Q: The target is a bacterial PIN domain-containing protein, with this sequence: MLTICDTHVLLFWAHEPARLSRRAAAALEQGRAQGQLAIADISLWELALLHERGRLSLPDDVPPALYLRRLLEALRLEVLPITAEIALLSRGPQFRHGDPADRLIGATALQGRRPLISADEKLHAIPELETIW

The starting design is a 90-residue minibinder: GLSPDEMLAILQRYIRLLAPVLAELRREGRDTTEEERALVREAHRDFKALWKMWERIPGASDDGFKLLMALSNVRQLIREIRKAAARARQ

Computed backbone of the complex, before any changes:
């Protein structure tokens, strides 16, 4: 069963692993070992935004596209597309308070009935969404 | 060429040397010493060389993953040390 990671979980794992909870770290380790980790494709857009804002810790001469490709490979992440069903679900009342990226990530996990690794308390509050933290 | 284990050992050594520097800078609110600046410069040079070697390792391999984590940790420590030192000069 695929486990969905939110964007910030990837950054914690790659850059600041001490910020992961024990449950999140265990889920990431097991998921990677089994090839059962995924992100919503909107997370690629968020990583690009964080790079533009100087929030990724890249060497000066590393092309960002190469870094992102190598990150996906090293973490063994599957990239899941946002579908019409996911987009519509993300507009539902249970997601009303989140920003668009958080809504889409949560809806990707909810639509597929897959657990979501996330520190976001707003997502934890969604009863039908299984979260790991 | 270095093996993945030799690369990891170098990175782990820098983590052990840099982490206490960052902790002390944050606790004391002080700037780096010349010795600490020399360490950071050395770590940064080795980080860049090791990053290029890592690019040739199969991305999904366990060695590739372990090295990515160690590289990222060293880079973050360098970044945080430089940030803490800049704040102390403010």
């Amino acid at each position: 069963m695929l486990t969905i990671c939110d964007t910030h979980v990837l950054l914690f794992w790659a850059h600041e692993p001490a910020r992961l909870s024990r449950r999140a770290a265990a889920a990431l380790e097991q998921g990677r070992a089994q090839g059962q980790l995924a992100i919503a494709d909107i997370s690629l857009w968020e990583l690009a935004l964080l790079h533009e804002r100087g929030r990724l810790s890249l060497p000066d001469d590393v092309p960002p596209a190469l870094y992102l490709r190598r990150l996906l490979e090293a973490l063994r992440l599957e990239v899941l597309p946002i579908t019409a069903e996911i987009a519509l679900l993300s507009r539902g009342p249970q997601f009303r308070h989140g920003d668009p990226a958080d809504r889409l990530i949560g809806a990707t996990a909810l639509q597929g009935r897959r657990p979501l690794i996330s520190a976001d308390e707003k997502l934890h509050a969604i009863p039908e969404l299984e979260t790991i933290w | 060429g270095l093996s993945p284990d030799e690369m990891l050992a170098i990175l782990q050594r820098y983590i052990r040397l840099l982490a206490p520097v960052l902790a002390e800078l944050r606790r004391e609110g002080r700037d780096t010493t010349e010795e600490e600046r020399a360490l950071v410069r050395e770590a940064h040079r080795d980080f860049k060389a090791l990053w290029k070697m890592w690019e040739r390792i199969p991305g999904a391999s366990d060695d590739g993953f372990k090295l990515l984590m160690a590289l990222s940790n060293v880079r973050q420590l360098i970044r945080e040390i430089r940030k803490a030192a800049a704040r102390a000069r403010q």

Where do they meet?

A: The binder's second helix lies against target Pro59, Val62, Tyr67 and Arg70. The following loop and the start of the third helix meet target Arg32 and Arg76. That helix then crosses a hydrophobic patch formed by target Trp13, Ala14, Leu71, Ala74 and Leu75, and reaches target Ser57. All structures and outcomes here are computed predictions, not measurements.

Q: Take the mutant with W51V and F65E. Is its binding stronger or weaker?

A: Much weaker, as predicted. Binder Trp51 rests against target Pro59, Val62 and Tyr67, and binder Phe65 against target Trp13, Arg32 and Leu75. The mutant cannot be placed reliably on the target. Shrinking one aromatic residue and replacing another with a charge probably strips away hydrophobic contact. The start remains the working design.

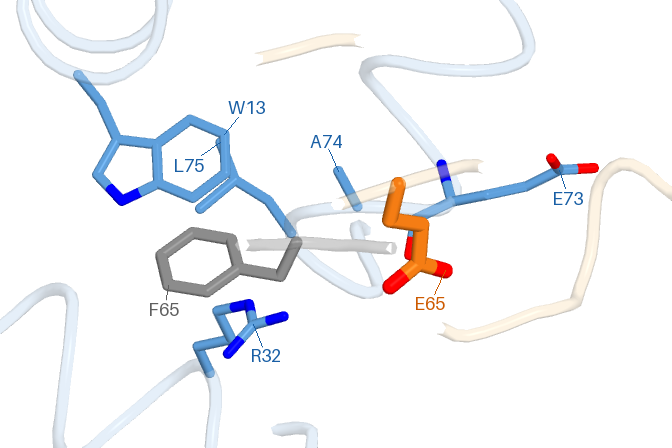
F65E is shown near target Trp13, Arg32 and Leu75, with the old side chain gray, the new one orange and target residues blue. The close-ups each come from a single predicted structure, whose polar contacts are dashed; only those that persist from model to model count as bonds in the text.

Q: Do A60G and F65I weaken or strengthen the binder's grip?

A: They greatly weaken the predicted grip. Binder Ala60, in the loop, hydrogen-bonds through its backbone to target Arg32 and Arg76. Glycine may loosen that loop, and isoleucine may cover target Trp13 less well than a flat ring, but there is no dependable model of the complex to check.

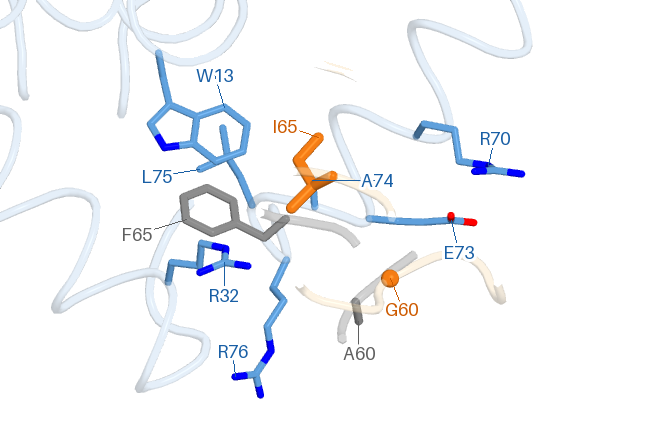
F65I and A60G appear with target Trp13, Arg32, Leu75 and Arg76.

Q: True or false: with I57E and L68I, the binder no longer binds as well as the working design.

A: True, it is predicted to bind less well. The backbone of binder Ile57, in the loop, hydrogen-bonds to target Arg70, while binder Leu68 in the third helix touches target Leu71 and Ala74. The mutant's placement is uncertain. Glutamate could unsettle the loop, and isoleucine, branching close to the backbone, could fit the helix poorly.

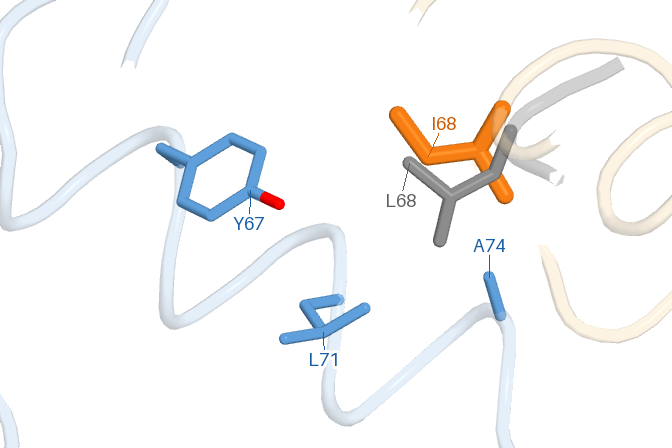
L68I is drawn beside target Tyr67, Leu71 and Ala74.

Q: Consider G59P with R79T. Do they raise, lower or preserve binding?

A: They raise predicted binding greatly, and both enter the working design. Binder Gly59 has a backbone hydrogen bond to target Ala74, whereas proline nestles against target Glu73 and Ala74. Binder position 79, in the third helix, only grazes target Ser57 either way. Binder Met69 gains contact with target Leu75, while binder Trp54 and Glu55 lose backbone hydrogen bonds to target Arg70. Proline plausibly stiffens the loop in a useful shape, though neither substitution is tested alone.

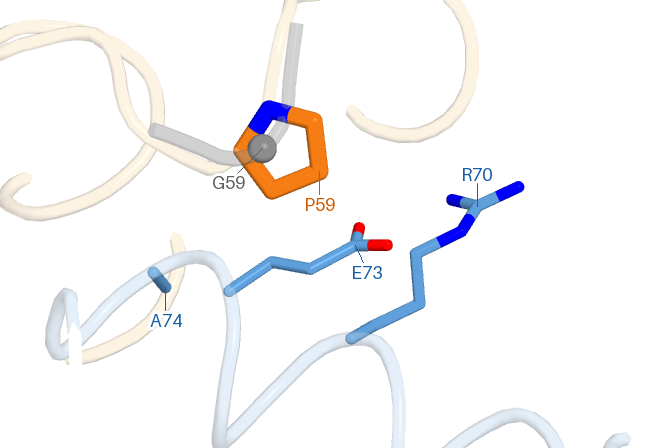
G59P is shown with target Arg70, Glu73 and Ala74.

Q: Which word fits binding with P59V and M69L, stronger or weaker?

A: Weaker, by a wide predicted margin. Binder Pro59 contacts target Glu73 and Ala74, and binder Met69 reaches from the third helix to target Trp13, Ala14 and Leu75. No convincing complex emerges for the mutant. Valine lacks proline's constraint, and branched leucine may not fit where flexible methionine does.

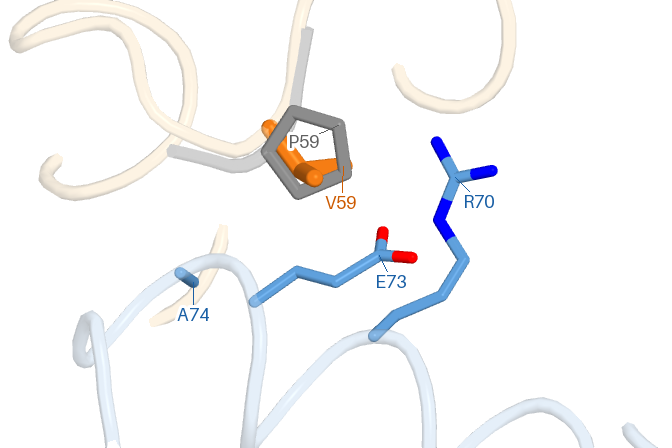
P59V appears beside target Arg70, Glu73 and Ala74.

Q: Would A60M with D62H loosen or tighten the grip?

A: The modelled grip loosens sharply. Binder Asp62, at the start of the third helix, forms salt bridges with target Arg32 and Arg76, which also bond to the backbone of binder Ala60. The new contacts are unresolved, but histidine removes the complementary negative charge, and methionine may crowd the loop.

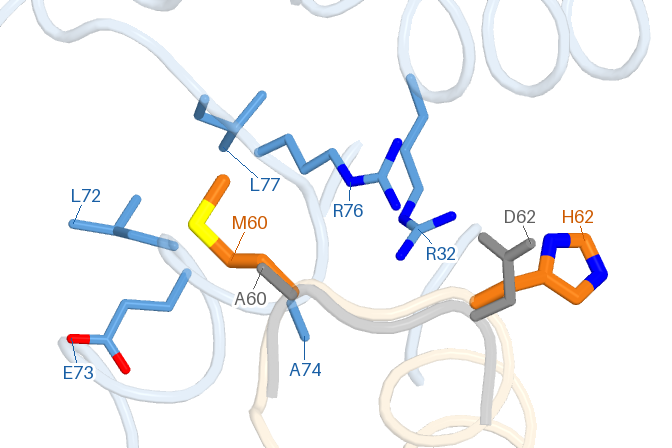
A60M and D62H are overlaid on the working design's pose near target Arg32 and Arg76.

Q: True or false: E55Q with F65R binds less well than the working design.

A: True, and far less well in the prediction. Binder Glu55, in the second helix, only brushes target Val62 and Arg70. Arginine in place of binder Phe65 would bring positive charge onto a hydrophobic patch beside target Arg32. That seems the likelier cause, although the mutant has no trustworthy placement to confirm it.

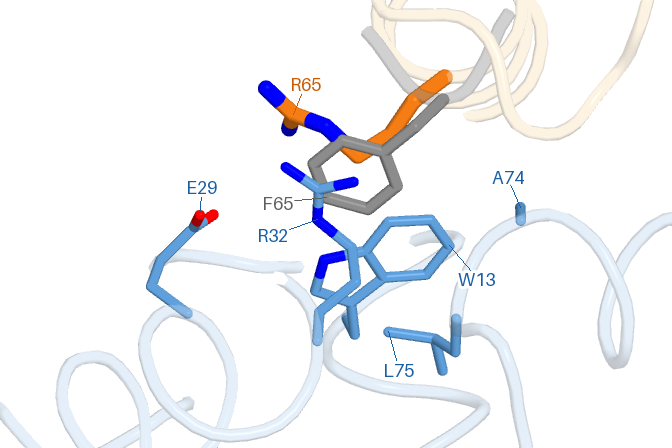
F65R is drawn among target Trp13, Glu29, Arg32 and Leu75.

Q: Consider A60L and D62N. Is binding raised, lowered or preserved?

A: Computed binding is lowered greatly, and the bound arrangement is uncertain. Asparagine is about the size of binder Asp62 but cannot form its salt bridges with target Arg32 and Arg76. This suggests that charge matters, though leucine could also disturb the backbone hydrogen bonds at binder position 60.

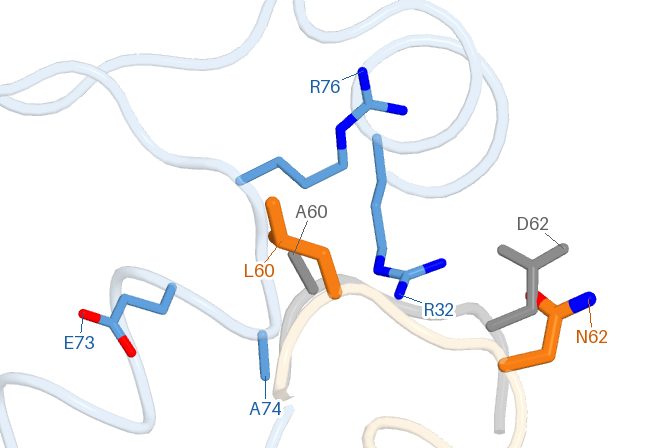
A60L and D62N are shown with target Arg32, Glu73, Ala74 and Arg76.

Q: Stronger or weaker with L68K and Q76R?

A: Far weaker, according to the prediction. Binder Leu68 touches target Leu71, and binder Gln76, farther along the third helix, hydrogen-bonds to target Ser57. The mutant finds no reliable fit. Lysine would put a charge in nonpolar surroundings, and arginine may be too long to keep the serine bond.

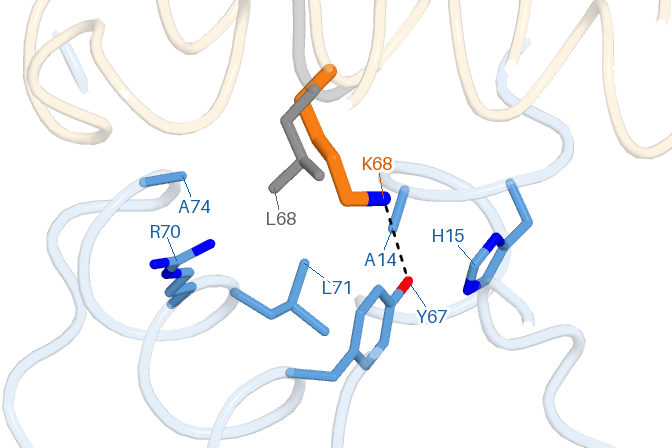
L68K appears near target Tyr67, Arg70, Leu71 and Ala74.

Q: Do S61N and D62H weaken or strengthen the hold on the target?

A: They severely weaken the expected hold. The backbone of binder Ser61, in the loop, hydrogen-bonds to target Arg32, next to the salt bridges of binder Asp62. The new contacts cannot be assigned. Every mutant lacking that aspartate fares badly, which points to its charge, although each carries another substitution.

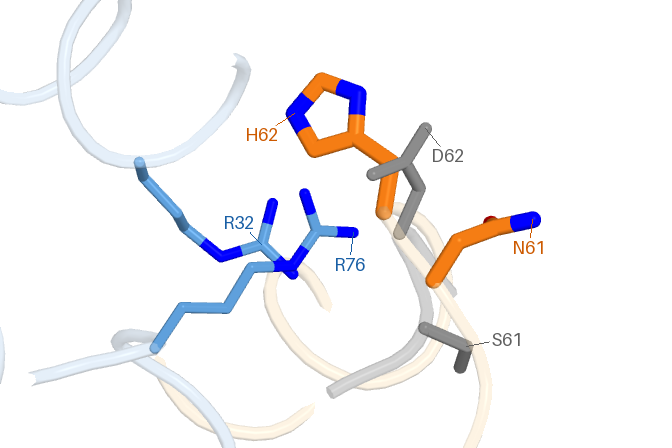
D62H and S61N are laid onto the working design's pose beside target Arg32 and Arg76.

Q: True or false: S61K with F65M falls short of the working design.

A: True, predicted binding falls far short. With no credible complex, the cause is open. Lysine at binder position 61 might repel target Arg32, which the serine's backbone engages, and methionine might replace the ring against target Trp13 and Leu75 imperfectly.

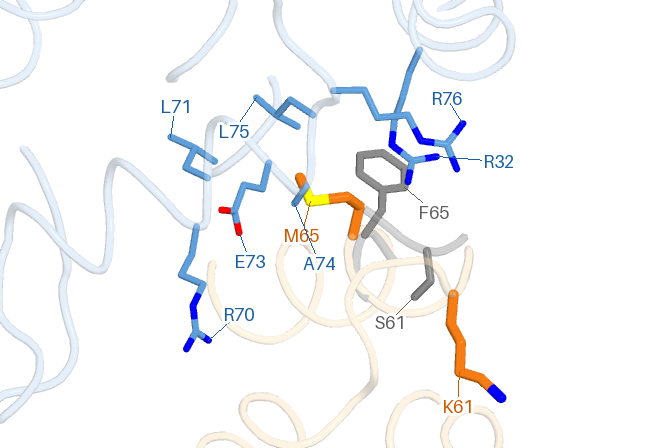
F65M and S61K are superimposed on the working design's pose near target Arg32, Leu75 and Arg76.

Q: Consider W51Y and R75Q. Do they raise, lower or preserve binding?

A: They roughly preserve predicted binding, and the working design stays. Tyrosine at binder position 51 keeps tryptophan's contacts with target Pro59 and Val62 but loses Tyr67. Glutamine at binder position 75, in the third helix, leans on target Ser57 as arginine does. A smaller aromatic ring appears adequate here.

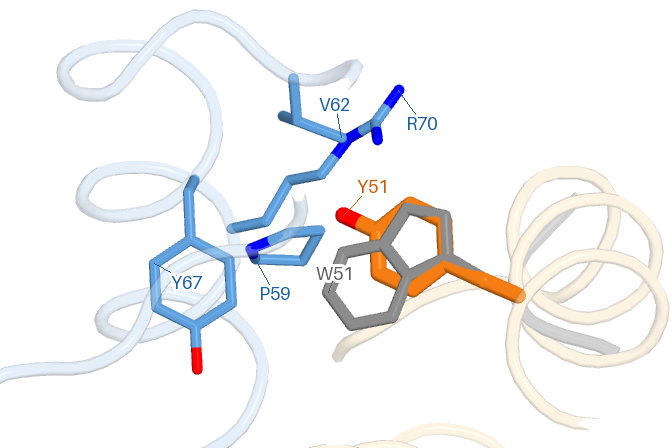
W51Y is shown beside target Pro59, Val62 and Tyr67.

Q: Pick the word for binding with N73R and Q76H: stronger or weaker?

A: Much stronger in the prediction, so both are carried forward. Binder Asn73, in the third helix, scarcely reaches target Ala14 and His15, whereas arginine hydrogen-bonds to the backbone of target His15 and lies against Pro17. Histidine at binder position 76 keeps the hydrogen bond to target Ser57 and adds contact with target His15 and Glu16. Binder Arg75 also gains contact with target Leu58 and a salt bridge to target Asp60. Together, the substitutions seem to broaden the interface.

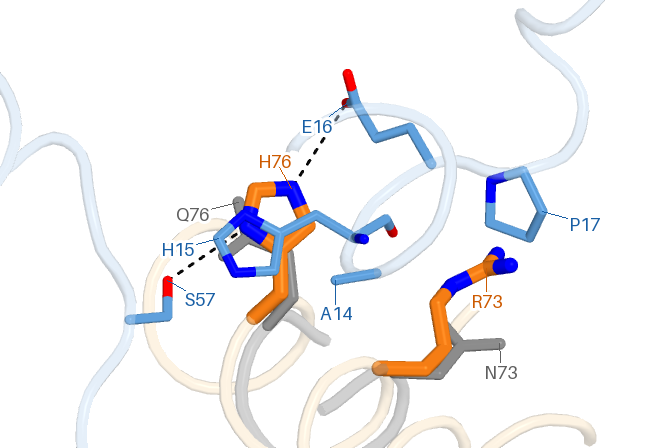
Q76H and N73R appear with target His15, Glu16, Pro17 and Ser57.

Q: Do P59V and H76S weaken or strengthen the grip?

A: They weaken the computed grip greatly. Valine at binder position 59 still touches target Glu73 and Ala74 and adds Arg70, so any cost there may lie in loop flexibility. Serine at binder position 76 keeps target His15 but loses Glu16 and the hydrogen bond to Ser57, presumably being too short. Binder Arg73 also slips off target Pro17.

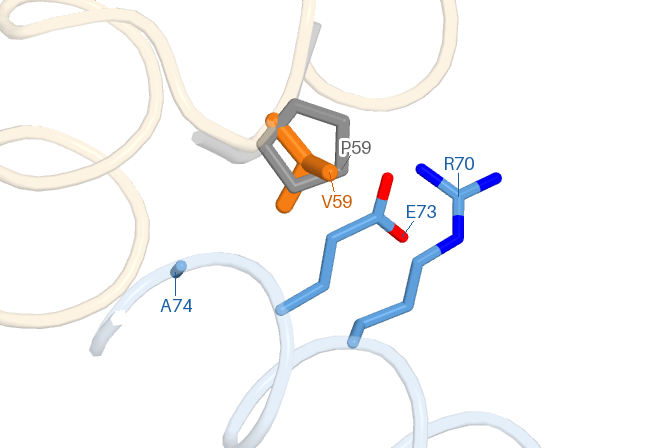
P59V is drawn with target Arg70, Glu73 and Ala74.

Q: True or false: with L68F and T79N, the binder no longer binds as well.

A: False, it is predicted to bind better, and both join the working design. Binder Leu68 touches only target Leu71 at this stage, while the broader phenylalanine also covers target Tyr67 and Ala74. Asparagine at binder position 79 turns a glancing contact with target Ser57 into a hydrogen bond. Binder Arg73 settles against target His15, although binder Ser72 loses its hydrogen bond to target Tyr67. Either substitution could contribute.

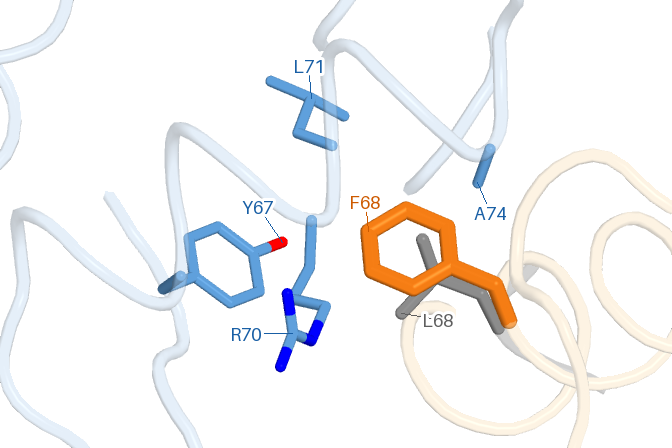
L68F is shown among target Tyr67, Arg70, Leu71 and Ala74.

Q: Consider F65M with R75E. Does binding rise, fall or hold?

A: Modelled binding falls. Methionine keeps the partners of binder Phe65 and adds target Ala74. Binder Arg75 touches target Ser57 and Leu58, bonds to the latter's backbone and pairs with target Asp60. Glutamate instead rests on target Pro59, with its negative charge near that aspartate. Repulsion is a plausible cause, though other contacts shift too, including the loss of a hydrogen bond from binder His44 to target Asp60.

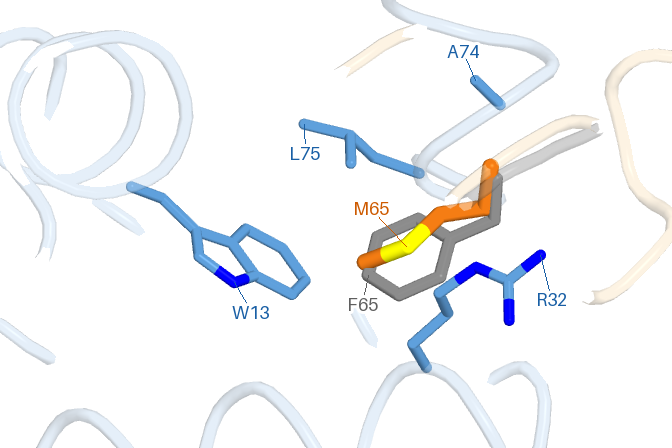
F65M appears beside target Trp13, Arg32, Ala74 and Leu75.

Q: Do R75Q and N79T loosen or tighten the grip?

A: Neither, the predicted grip is essentially unchanged, and they are not kept. Binder Gln75 lies along target Ser57, Leu58 and Pro59 without arginine's salt bridge or hydrogen bond. Binder Thr79 touches target Ser57 without bonding to it, while binder Ser72 regains its bond to target Tyr67. The lost polar contacts seem dispensable or compensated.

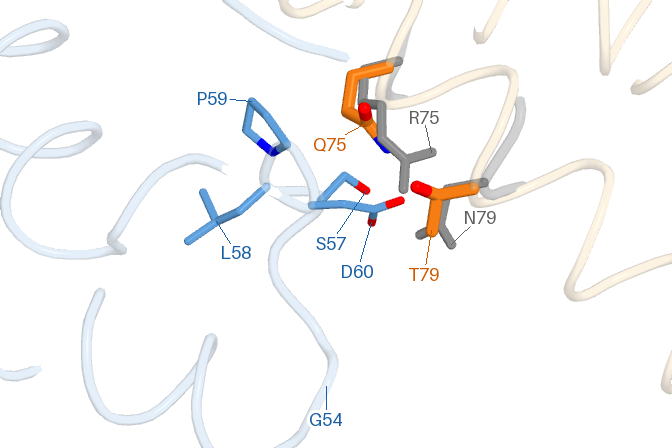
R75Q and N79T are drawn with target Ser57, Leu58, Pro59 and Asp60.

Q: True or false: F47R with N79T binds less well than the working design.

A: False, it is expected to bind about as well, and the working design stands. Binder position 47, in the second helix, trades ring contact with target Pro59 for a salt bridge to target Asp61. Threonine again gives up the hydrogen bond to target Ser57. Among other shifts, binder Trp51 leaves target Pro59 and binder Arg75 meets it, so gains and losses may cancel.

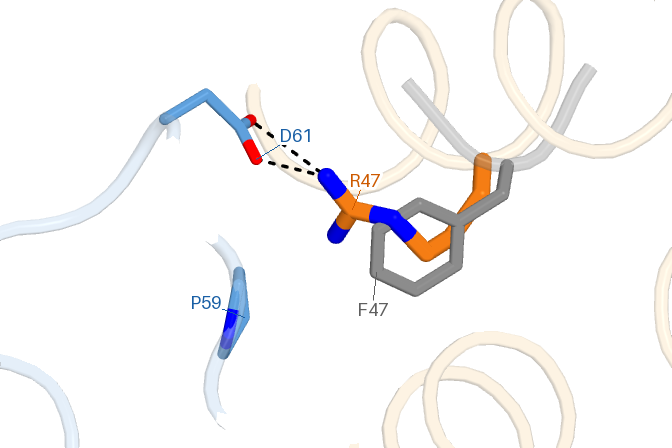
F47R is shown near target Pro59 and Asp61.

Q: Which design comes out best overall?

A: The one carrying G59P, L68F, N73R, Q76H and R79N relative to the start. It is predicted to bind far better than the start, with a confidently modelled interface. Its sequence is: GLSPDEMLAILQRYIRLLAPVLAELRREGRDTTEEERALVREAHRDFKALWKMWERIPPASDDGFKLFMALSRVRHLINEIRKAAARARQ

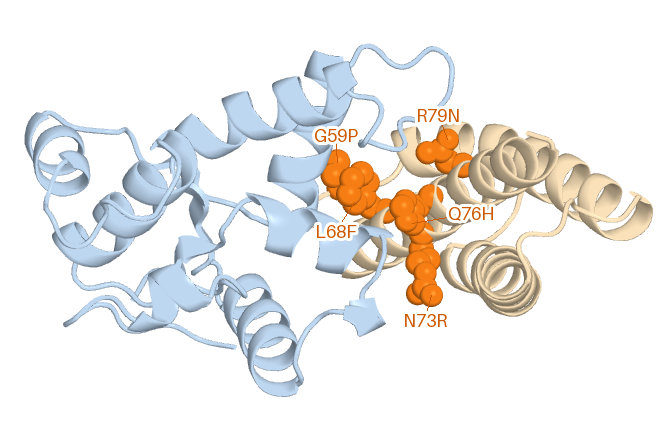
The whole final complex shows the target in pale blue and the binder in pale orange, with side chains that differ from the start as orange spheres.

Q: What does this target want from a binder?

A: The substitutions come in pairs, so individual preferences are inferences. The predictions favor a hydrophobic center, with binder Phe65, Phe68 and Met69 covering target Trp13, Ala14, Tyr67, Leu71, Ala74 and Leu75, flanked by an aromatic residue at binder position 51. They favor a compact binder loop of Pro59, Ala60 and Ser61, followed by negatively charged Asp62 facing target Arg32 and Arg76. Farther along, they favor binder Arg73 and His76, polar side chains large enough to reach the target's His15 to Pro17 stretch.

Binder positions 47, 75 and 79 look more tolerant, accepting arginine, glutamine and threonine respectively. The predictions disfavor charge at binder positions 65 and 68, loss of the charge at 62, bulky or flexible replacements in the loop, a short side chain at 76, and an acid at 75 facing target Asp60.